The target is the mitochondrial pentatricopeptide repeat-containing protein At3g56030 of Arabidopsis thaliana.

Target sequence: STVNPNPTASPGRRTCVEFDNLIFKAGSSGDFEAVRRLLNSRVVNACFNTTATFKFLTNTDSYSSSLEDLRRILPQTDAGYTRKHSYETLIARLCKLGRIDDALVLINDMAIGEFGLSTCVFHPILNTLTKKNRIEEAWRVVELMRSHAIPVDVTSYNYFLTSHCYDGDVAEASRVLRKMEEEEEGVMSPDTRTYDALVLGACKSGRVEAAMAILRRMEEEGLSVLYATHAHVIGEMVESGYYALSVEFVMAYAGKDKRLDEENLGSLASKLIKRKRFKEAKMVLKEMSVRGLRMGDALREFHEKNVLQS

Starting binder: SPEEVEYLLKWALERIQELAEELEKLSKETGDENLLEAAEELYLAEWLIYFALREVEKGDTEKALELIDKAMDILEEAAEKTGNEDLKRAAEELRKAIEQLREQLS

Computed backbone of the complex, before any changes:
């Protein structure tokens, strides 16, 4: 056998990292027959696709034909789930490179071939388009999904919601929310990312009271609270001049997660110091000290000079 | 009753959606930033009423009414800020309906 059969760190066997490095070298030199052989042999060693698998594919002119070579050899690699996963991994890589049209070519390859299409293969495409504010193109991809009877899931809608709310476009976010309600009666529920987007949108509109109501709703449903979600509210309170309220907010949520407390109180203290709200900052730093929460160097220096020495 | 709160919320949601769309359209036609700001506020009120409906589905009409109150505060502020007659009338109708419902429940 030309292949090491064990993927783990046994002496004399290739590791999954070694396979990734060999694939990178072969692909970078244009040796796609070696790439094909390495892809087939790594599976025998229980090494599968990673984010590194197709990193040799770049946007340089010297590799403009590499996709066509990959499209030629992929049907000759593996079988079943592993081959499907190689297409999915390549689609994700192409999306990272911003090559959406090429990713859609691979979608078509999968649709014509032996594989079914699923919602998850479209996620990196929708994510990339929405992050780049190519919203009309993203909706055309949704129409493509529907033309293939591929269900549009909450994750897909969250990409649109997050993009619109990041831009402060609550009108478009509302239209997306309405579409989510219409898709499948009682099947699609808002998740952590949905609430995070809505809190962000409310904050961008300067409506901290609405943001807090939405956050409270999120917590009452028992959903995990993201650091980013609390950060949206804290940032808006400080931007709007609600300094005392911001201190009350972080104190009300403190005590459940030490890491979250360190981030929330630390971030608030830093923002208050920047705004020259030293009275409020001292209150937050004193509470961090009492609770045994870690401070960054700048906060610790401020605390020692201004709180402990007083 | 929960059914009466649910009916009010669905009526309010539809009314607010219509007004938000109309204010946004009027804002684009006139260039009036106050109208755009009001439309954005109505979209946020819509989100709160959407969540109030979920509270009624869970049987918590008291929390639903809390969310309605917050949505109404937003709507009334938008009405005052813009001076828009349709918005003022809608805010008055909804507040009156909410107060009547509370009297029936008390």
């Amino acid at each position: 056998s030309t292949v090491n059969p064990n993927p783990t760190a046994s002496p004399g066997r290739r590791t999954c990292v070694e396979f990734d490095n060999l694939i990178f070298k072969a692909g970078s030199s244009g040796d796609f027959e070696a790439v094909r052989r390495l892809l087939n042999s790594r599976v025998v060693n229980a090494c599968f696709n990673t984010t590194a698998t197709f990193k040799f594919l770049t946007n340089t002119d010297s590799y403009s034909s590499s996709l066509e070579d990959l499209r030629r050899i992929l049907p000759q690699t593996d079988a079943g789930y592993t081959r499907k996963h190689s297409y999915e991994t390549l689609i994700a890589r192409l999306c990272k490179l911003g090559r959406i049209d090429d990713a859609l070519v691979l979608i078509n390859d999968m649709a014509i071939g032996e594989f079914g299409l699923s919602t998850c293969v479209f996620h990196p495409i929708l994510n990339t388009l929405t992050k780049k504010n190519r919203i009309e193109e993203a909706w055309r991809v949704v129409e493509l999904m529907r033309s293939h009877a591929i269900p549009v899931d909450v994750t897909s809608y969250n990409y649109f919601l997050t993009s619109h709310c990041y831009d402060g476009d609550v009108a478009e976010a509302s239209r997306v929310l309405r579409k989510m309600e219409e898709e499948e009666e009682g099947v699609m529920s808002p998740d952590t990312r949905t609430y995070d987007a809505l809190v962000l949108g409310a904050c961008k509109s300067g409506r901290v009271e609405a943001a807090m109501a939405i956050l409270r709703r999120m917590e009452e449903e028992g959903l995990s609270v993201l650091y980013a979600t609390h950060a949206h509210v804290i940032g808006e309170m400080v931007e709007s001049g609600y300094y005392a309220l911001s201190v009350e907010f972080v104190m009300a949520y403190a005590g459940k997660d030490k890491r979250l407390d360190e981030e929330n109180l630390g971030s608030l203290a830093s923002k208050l110091i920047k705004r020259k709200r030293f009275k409020e900052a001292k209150m937050v730093l004193k509470e961090m000290s009492v609770r045994g929460l870690r401070m960054g160097d700048a906060l610790r220096e401020f605390h020692e000079k201004n709180v402990l020495q007083s | 009753s929960p059914e009466e709160v649910e009916y009010l919320l669905k009526w309010a949601l539809e009314r607010i959606q219509e007004l938000a769309e109309e204010l946004e359209k009027l804002s684009k036609e006139t260039g009036d930033e106050n109208l755009l700001e009001a439309a954005e506020e109505l979209y946020l009120a819509e989100w709160l009423i959407y969540f109030a409906l979920r509270e009624v589905e869970k049987g918590d009409t008291e929390k639903a009414l809390e969310l309605i109150d917050k949505a109404m505060d937003i709507l009334e502020e938008a009405a005052e800020k813009t001076g828009n007659e349709d918005l003022k009338r809608a805010a008055e109708e909804l507040r009156k309906a909410i107060e009547q419902l509370r009297e029936q429940l008390s």

All structures and effects on binding here are computed predictions, plausible but unmeasured.

Problem: The binder's Glu18, in helix 1, makes no steady target contact. Determine whether predicted binding rises with lysine in place of Glu18.

Solution: No, it stays flat. Lys18 also finds no steady partner, which probably explains why reversing the charge matters little. The starting binder remains the working design.

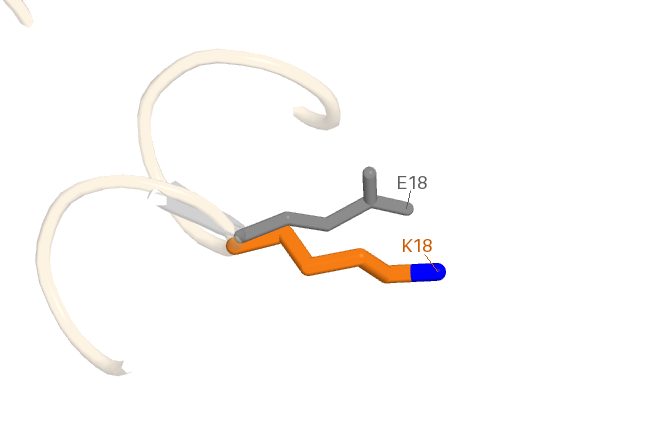
Lysine (orange) in place of Glu18 (gray), with no target residue, blue in other close-ups, near enough to draw. Each close-up shows one of several predicted models, with close polar atoms joined by dashes; the description keeps to bonds found in a majority of the models.

Problem: In binder helix 2, Tyr50 touches the target's Leu177, Pro190 and Glu181, hydrogen bonding to the last. Glu55 pairs with the target's Arg217, near Glu220. Would tryptophan in place of Tyr50 and lysine in place of Glu55 tighten or loosen the modelled grip?

Solution: Neither, likely, so the working design stands. Trp50 keeps the hydrogen bond and reaches the target's Thr194. Lys55 pairs with the target's Glu221 but lies beside positive Arg217, so gains and costs may cancel.

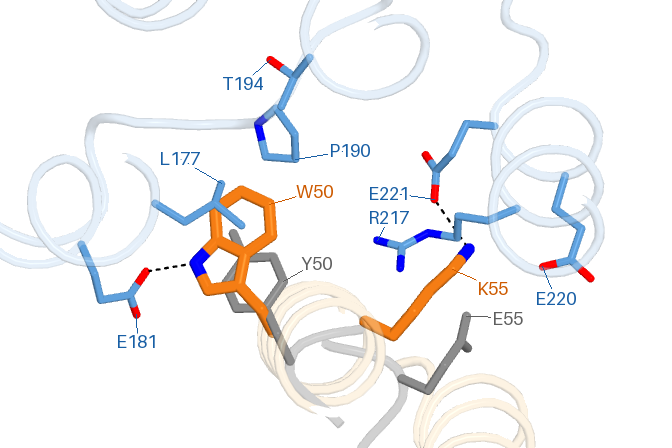
Tryptophan in place of Tyr50 and lysine in place of Glu55, with target Leu177, Glu181, Arg217 and Glu221.

Problem: Glu46, in binder helix 2, forms a salt bridge with the target's Arg178. Does a candidate with lysine in place of Glu46 outperform the working design?

Solution: No, it is predicted to underperform badly and is dropped. No reliable bound arrangement emerges, so new contacts are unknown. Repulsion between lysine and that arginine is a likely cause.

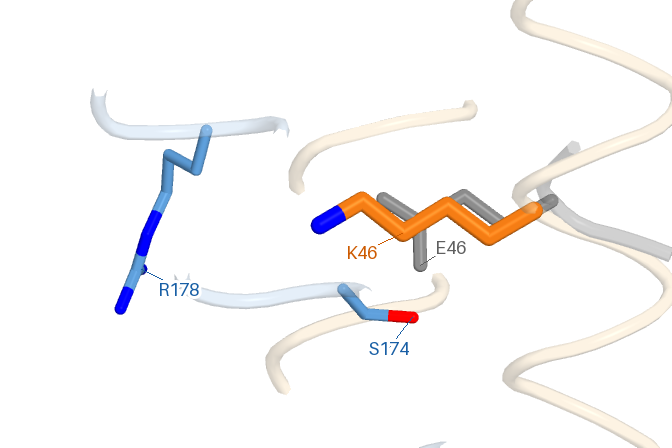
Lysine in place of Glu46, with target Ser174 and Arg178.

Problem: The binder's Glu18 has no steady partner, Glu41 leans on and pairs with the target's Arg207, and Tyr50 meets the target's Leu177, Glu181 and Pro190. What consequence do lysine in place of Glu18, aspartate in place of Glu41 and tryptophan in place of Tyr50 have for binding?

Solution: Predicted binding becomes much stronger, and this becomes the working design. Asp41 keeps the salt bridge, and the binder's Glu37 and Glu40 also engage that arginine. Trp50 adds the target's Met180 and Thr194, while Lys18 stays free. Broader packing and added polar contacts may both help, but no single edit can be credited.

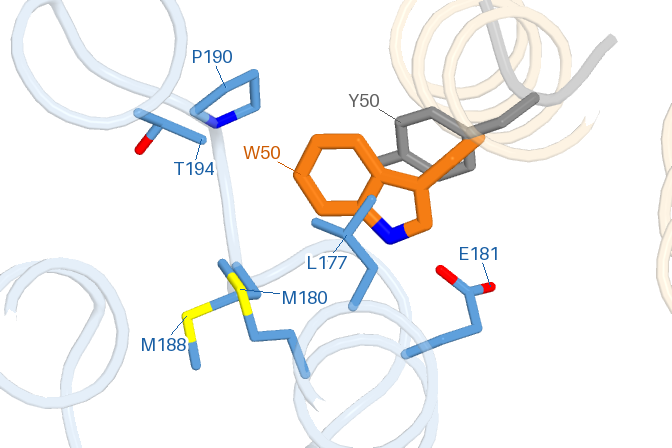
Tryptophan in place of Tyr50, with target Leu177, Met180, Glu181, Pro190 and Thr194.

Problem: The binder's Glu55 pairs with the target's Arg217, near Glu221. Glu80, in binder helix 3, has no steady contact. Please check: do lysines in place of Glu55 and Glu80 make a better binder?

Solution: No, it is predicted to be poorer and is set aside. Lys55 pairs with the target's Glu220 but faces Arg217, and Lys80 has no partner. The binder's Trp47 and Trp50 lose some contacts. That loss or charge repulsion could contribute.

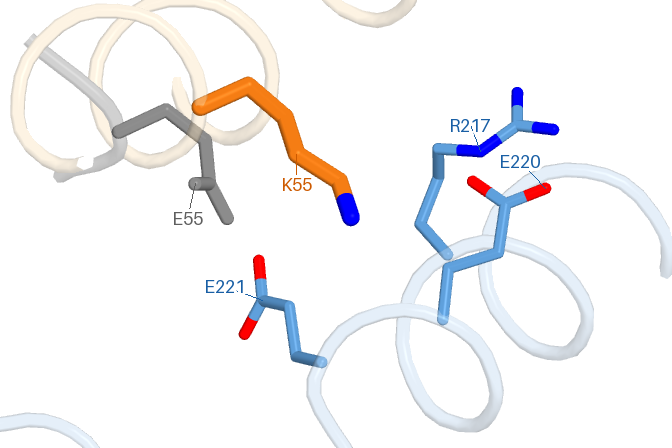
Lysine in place of Glu55, with target Arg217, Glu220 and Glu221.

Problem: The binder's Trp50 covers the target patch around Leu177 and hydrogen bonds to Glu181, which lies near the binder's like-charged Glu57. Determine whether predicted binding rises with tyrosine in place of Trp50 and lysine in place of Glu57.

Solution: No, it stays about level, and nothing is carried forward. Tyr50 touches only the target's Leu177 and Glu181, while Lys57 grazes its Val187. Relief from repulsion may offset the reduced packing.

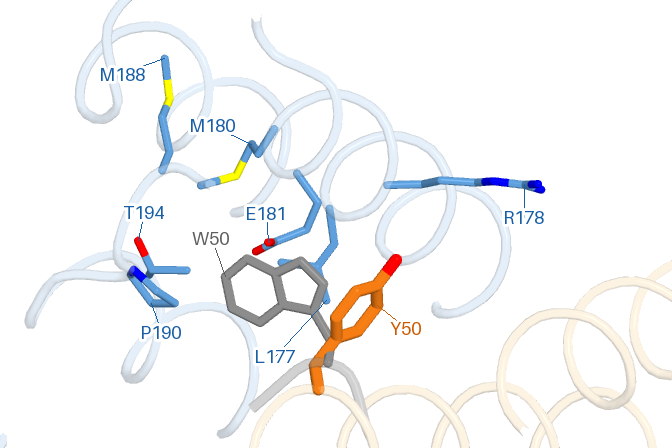
Tyrosine in place of Trp50, with target Leu177, Met180, Glu181 and Pro190.

Problem: The binder's Glu14 has no steady contact, Trp50 covers the same target patch, and Glu57 sits near the target's Glu181. Would arginine in place of Glu14, tyrosine in place of Trp50 and lysine in place of Glu57 tighten or loosen the modelled grip?

Solution: Tighten it slightly, and all three edits enter the working design. Lys57 now forms a plausibly helpful salt bridge with the target's Glu181, which Tyr50 touches along with Leu177. Only Arg14 distinguishes this candidate from the previous one, yet it has no steady contact to explain the difference.

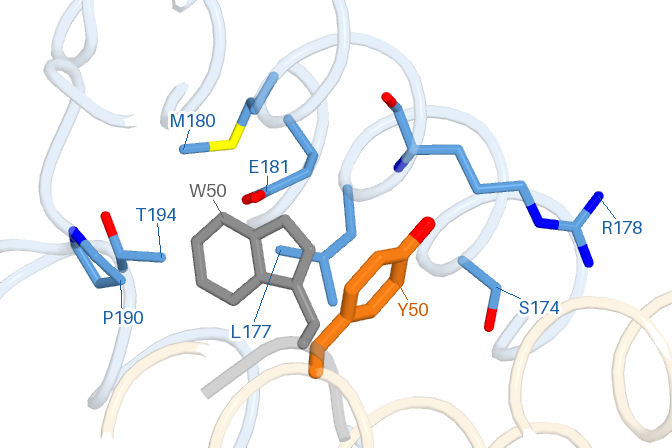
Tyrosine in place of Trp50, with target Leu177, Glu181, Pro190 and Thr194.

Problem: The binder's Glu37 brushes the target's Arg207, and Asp41 pairs with it. Glu46 pairs with the target's Arg178, and Tyr50 rests on its Leu177 and Glu181. Does a candidate with glutamine in place of Glu37, glutamate in place of Asp41, tyrosine in place of Glu46 and alanine in place of Tyr50 outperform the working design?

Solution: No, it is computed to bind far worse and is discarded. Its placement is too uncertain to show contacts. Losing acidic groups and the ring at position 50 could both hurt, but the edits cannot be separated.

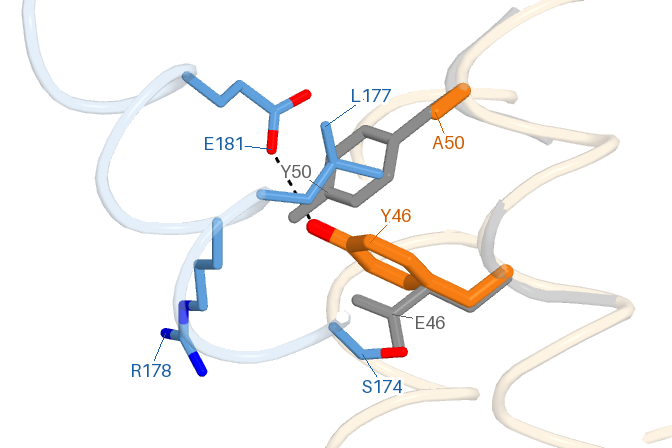
Tyrosine in place of Glu46 and alanine in place of Tyr50, with target Ser174, Leu177, Arg178 and Glu181.

Problem: The binder's Glu55 pairs with the target's Arg217, near Glu220 and Glu221. The binder's Asp73 and Glu80 lack steady contacts. What consequence do lysines in place of Glu55, Asp73 and Glu80 have for predicted binding?

Solution: Essentially none, so the working design stays. Lys55 pairs with the target's Glu221, apparently trading one salt bridge for another, while Lys73 and Lys80 find no partners.

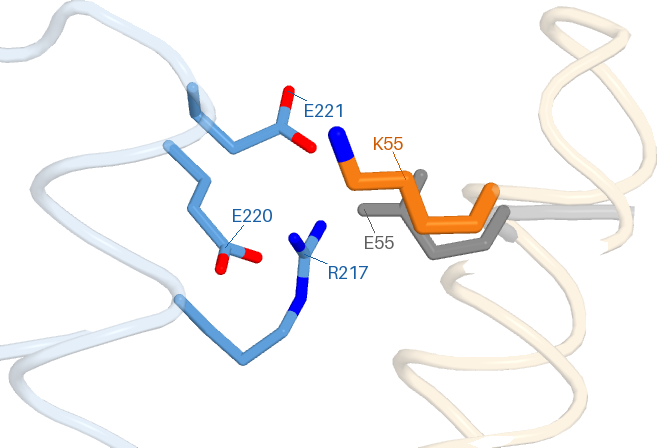
Lysine in place of Glu55, with target Arg217, Glu220 and Glu221.

Problem: The binder's Glu46 pairs with the target's Arg178. Trp47 nestles among the target's Val170, Ala173, Leu177, Leu198 and Gly201 and hydrogen bonds to Ser174. Ile74 grazes the target's Ala210. Do asparagine in place of Glu46, isoleucine in place of Trp47 and tryptophan in place of Ile74 make a better binder?

Solution: No, the predictions are on par, and the edits are not kept. Asn46 skims the target's Ser174, Ile47 meets its Leu177, Leu198 and Ile214, and Trp74 lies against its Glu209 and Ala210. New packing may compensate for lost bonds, and the Glu46 salt bridge appears dispensable in this combination.

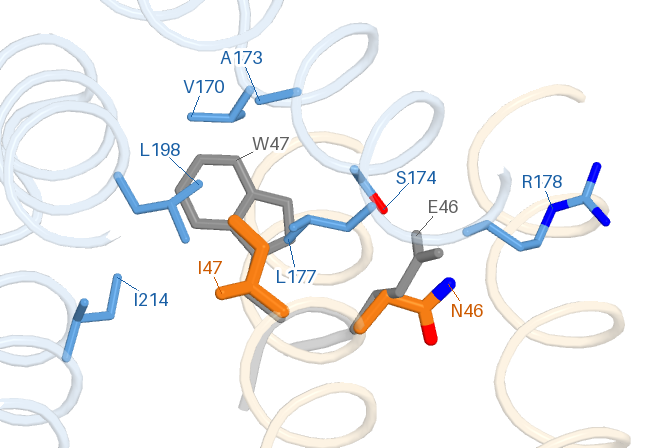
Isoleucine in place of Trp47 and asparagine in place of Glu46, with target Ser174, Leu177, Arg178, Leu198 and Ile214.

Problem: The binder's Tyr50 touches the target's Leu177 and Glu181, and Glu55 pairs with the target's Arg217. Asp73 and Glu80 have no partners. Determine whether predicted binding rises with tryptophan in place of Tyr50 and lysines in place of Glu55, Asp73 and Glu80.

Solution: Yes, it rises slightly, giving a new working design. Trp50 reaches the target's Pro190 and hydrogen bonds to Glu181. Lys55 pairs with the target's Glu220 and Glu221 despite nearby Arg217, and the other new lysines stay free. The lysines alone make little difference, so tryptophan seems to help in their company.

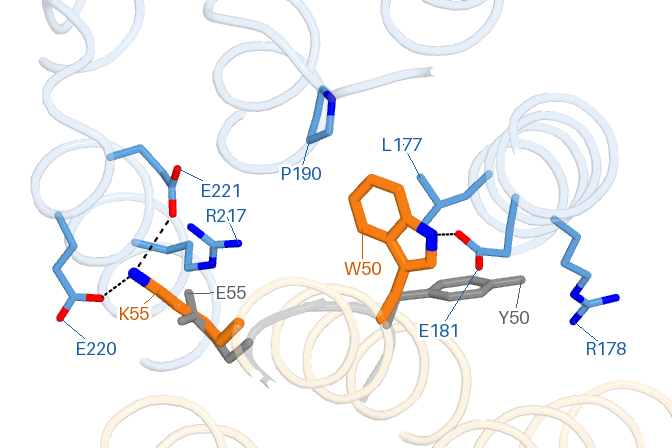
Tryptophan in place of Tyr50 and lysine in place of Glu55, with target Glu181, Pro190, Glu220 and Glu221.

Problem: The binder's Trp50 contacts the target's Leu177, Glu181 and Pro190. Ala97, in binder helix 4, has no steady contact. Would tyrosine in place of Trp50 and leucine in place of Ala97 tighten or loosen the modelled grip?

Solution: Probably neither, and the working design holds. Tyr50 keeps those partners and the hydrogen bond, while Leu97 stays off the target. Either ring seems able to serve here.

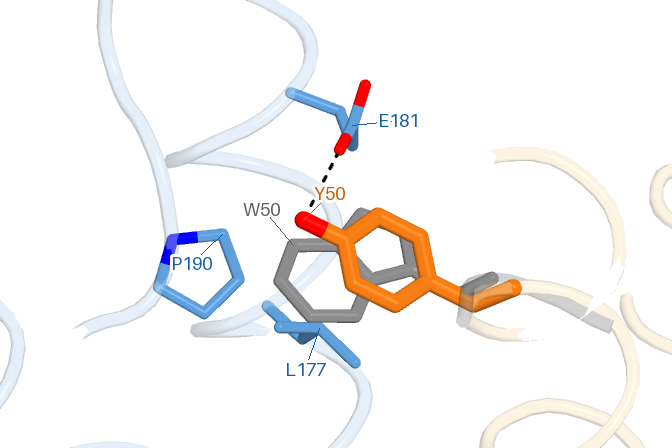
Tyrosine in place of Trp50, with target Leu177, Glu181 and Pro190.

Problem: The binder's Ala97 lacks a target partner. Does a candidate with only leucine in place of Ala97 outperform the working design?

Solution: No, they are expected to perform alike, so alanine stays. Leu97 makes no steady contact either, and is therefore unlikely to mask an effect of the preceding ring swap.

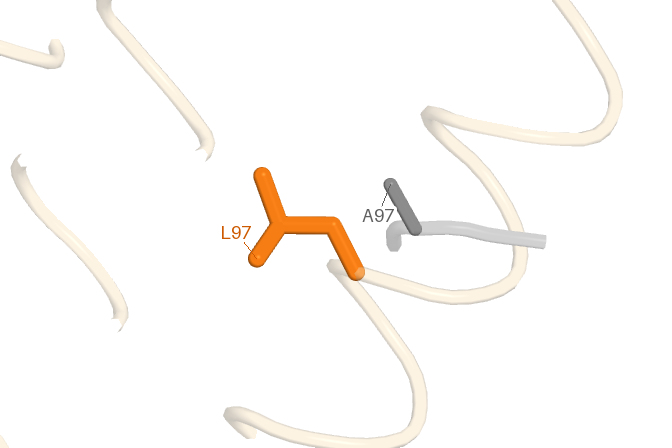
Leucine in place of Ala97, with no target residue close enough to draw.

Problem: Glu40, in binder helix 2, touches the target's Val170 and pairs with Arg207. What consequence does valine in place of Glu40 have for binding?

Solution: Predicted binding becomes slightly stronger, and the edit joins the working design. Val40 rests against both target residues, and the binder's Glu37 takes up a salt bridge with the arginine. Valine probably suits this partly nonpolar spot while nearby acids satisfy the charge.

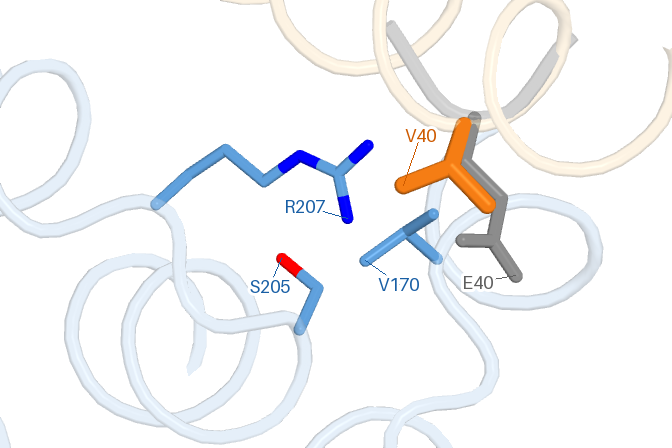
Valine in place of Glu40, with target Val170, Ser205 and Arg207.

Problem: Glu21, in binder helix 1, bridges the target's Arg175 and Arg178. Please check whether tryptophan in place of Glu21 makes a better binder.

Solution: No, it is predicted to be far poorer, so glutamate stays. Trp21 finds no steady partner, and the binder's Glu24 and Tyr43 lose their bonds to the target's Arg175. Glu21 likely anchors a polar network that an uncharged ring cannot sustain.

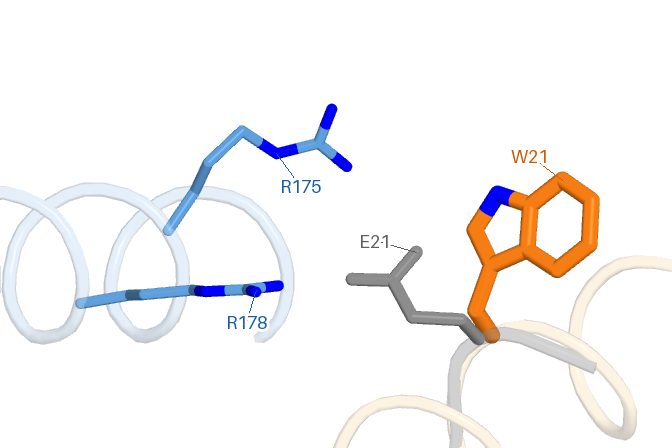
Tryptophan in place of Glu21, with target Arg175 and Arg178.

Problem: Lys58, in binder helix 2, pairs with the target's Glu221. Determine whether predicted binding rises with asparagine in place of Lys58.

Solution: No, it stays flat, and lysine is retained. Asn58 makes no steady contact, suggesting that this salt bridge contributes little.

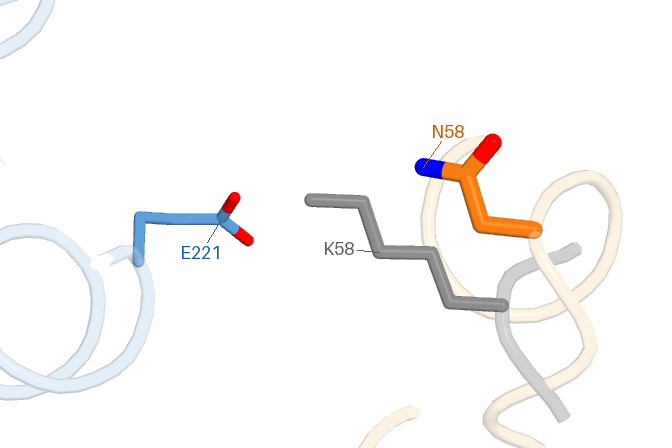
Asparagine in place of Lys58, with target Glu221.

The best design overall carries Arg14, Lys18, Val40, Asp41, Trp50, Lys55, Lys57, Lys73 and Lys80. It has a confidently modelled interface and is predicted to bind far better than the starting binder.

Final sequence: SPEEVEYLLKWALRRIQKLAEELEKLSKETGDENLLEAAVDLYLAEWLIWFALRKVKKGDTEKALELIDKAMKILEEAAKKTGNEDLKRAAEELRKAIEQLREQLS

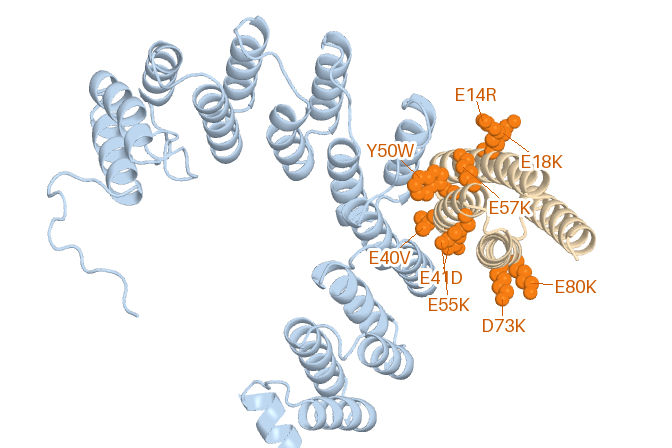
The final complex, with the target pale blue, the binder pale orange and the changed side chains as orange spheres.

Against this target, the predictions favor a nonpolar and aromatic face on binder helix 2, flanked by matched charges. The binder's Tyr43, Leu44, Trp47 and Phe51 cover the target surface around Val170, Leu177, Leu198 and Ala202. Of these only Trp47 is varied, with isoleucine tolerated alongside other edits. Position 50 accepts tryptophan or tyrosine, and position 40 slightly prefers valine to glutamate.

The predictions also favor acids facing the target's arginines: binder Glu21, Glu24 and Glu46 toward Arg175 and Arg178, and binder Glu37 and Asp41 toward Arg207. Lysines at 55 and 57 complement the target's Glu220, Glu221 and Glu181, though gains are slight and appear only in some combinations, and one Lys55 candidate fares worse. Edits away from the interface do little when tried alone. The changes to avoid are trading Glu21 for a bulky uncharged ring, putting a positive charge at 46, and stripping acids and the position 50 ring from helix 2 together.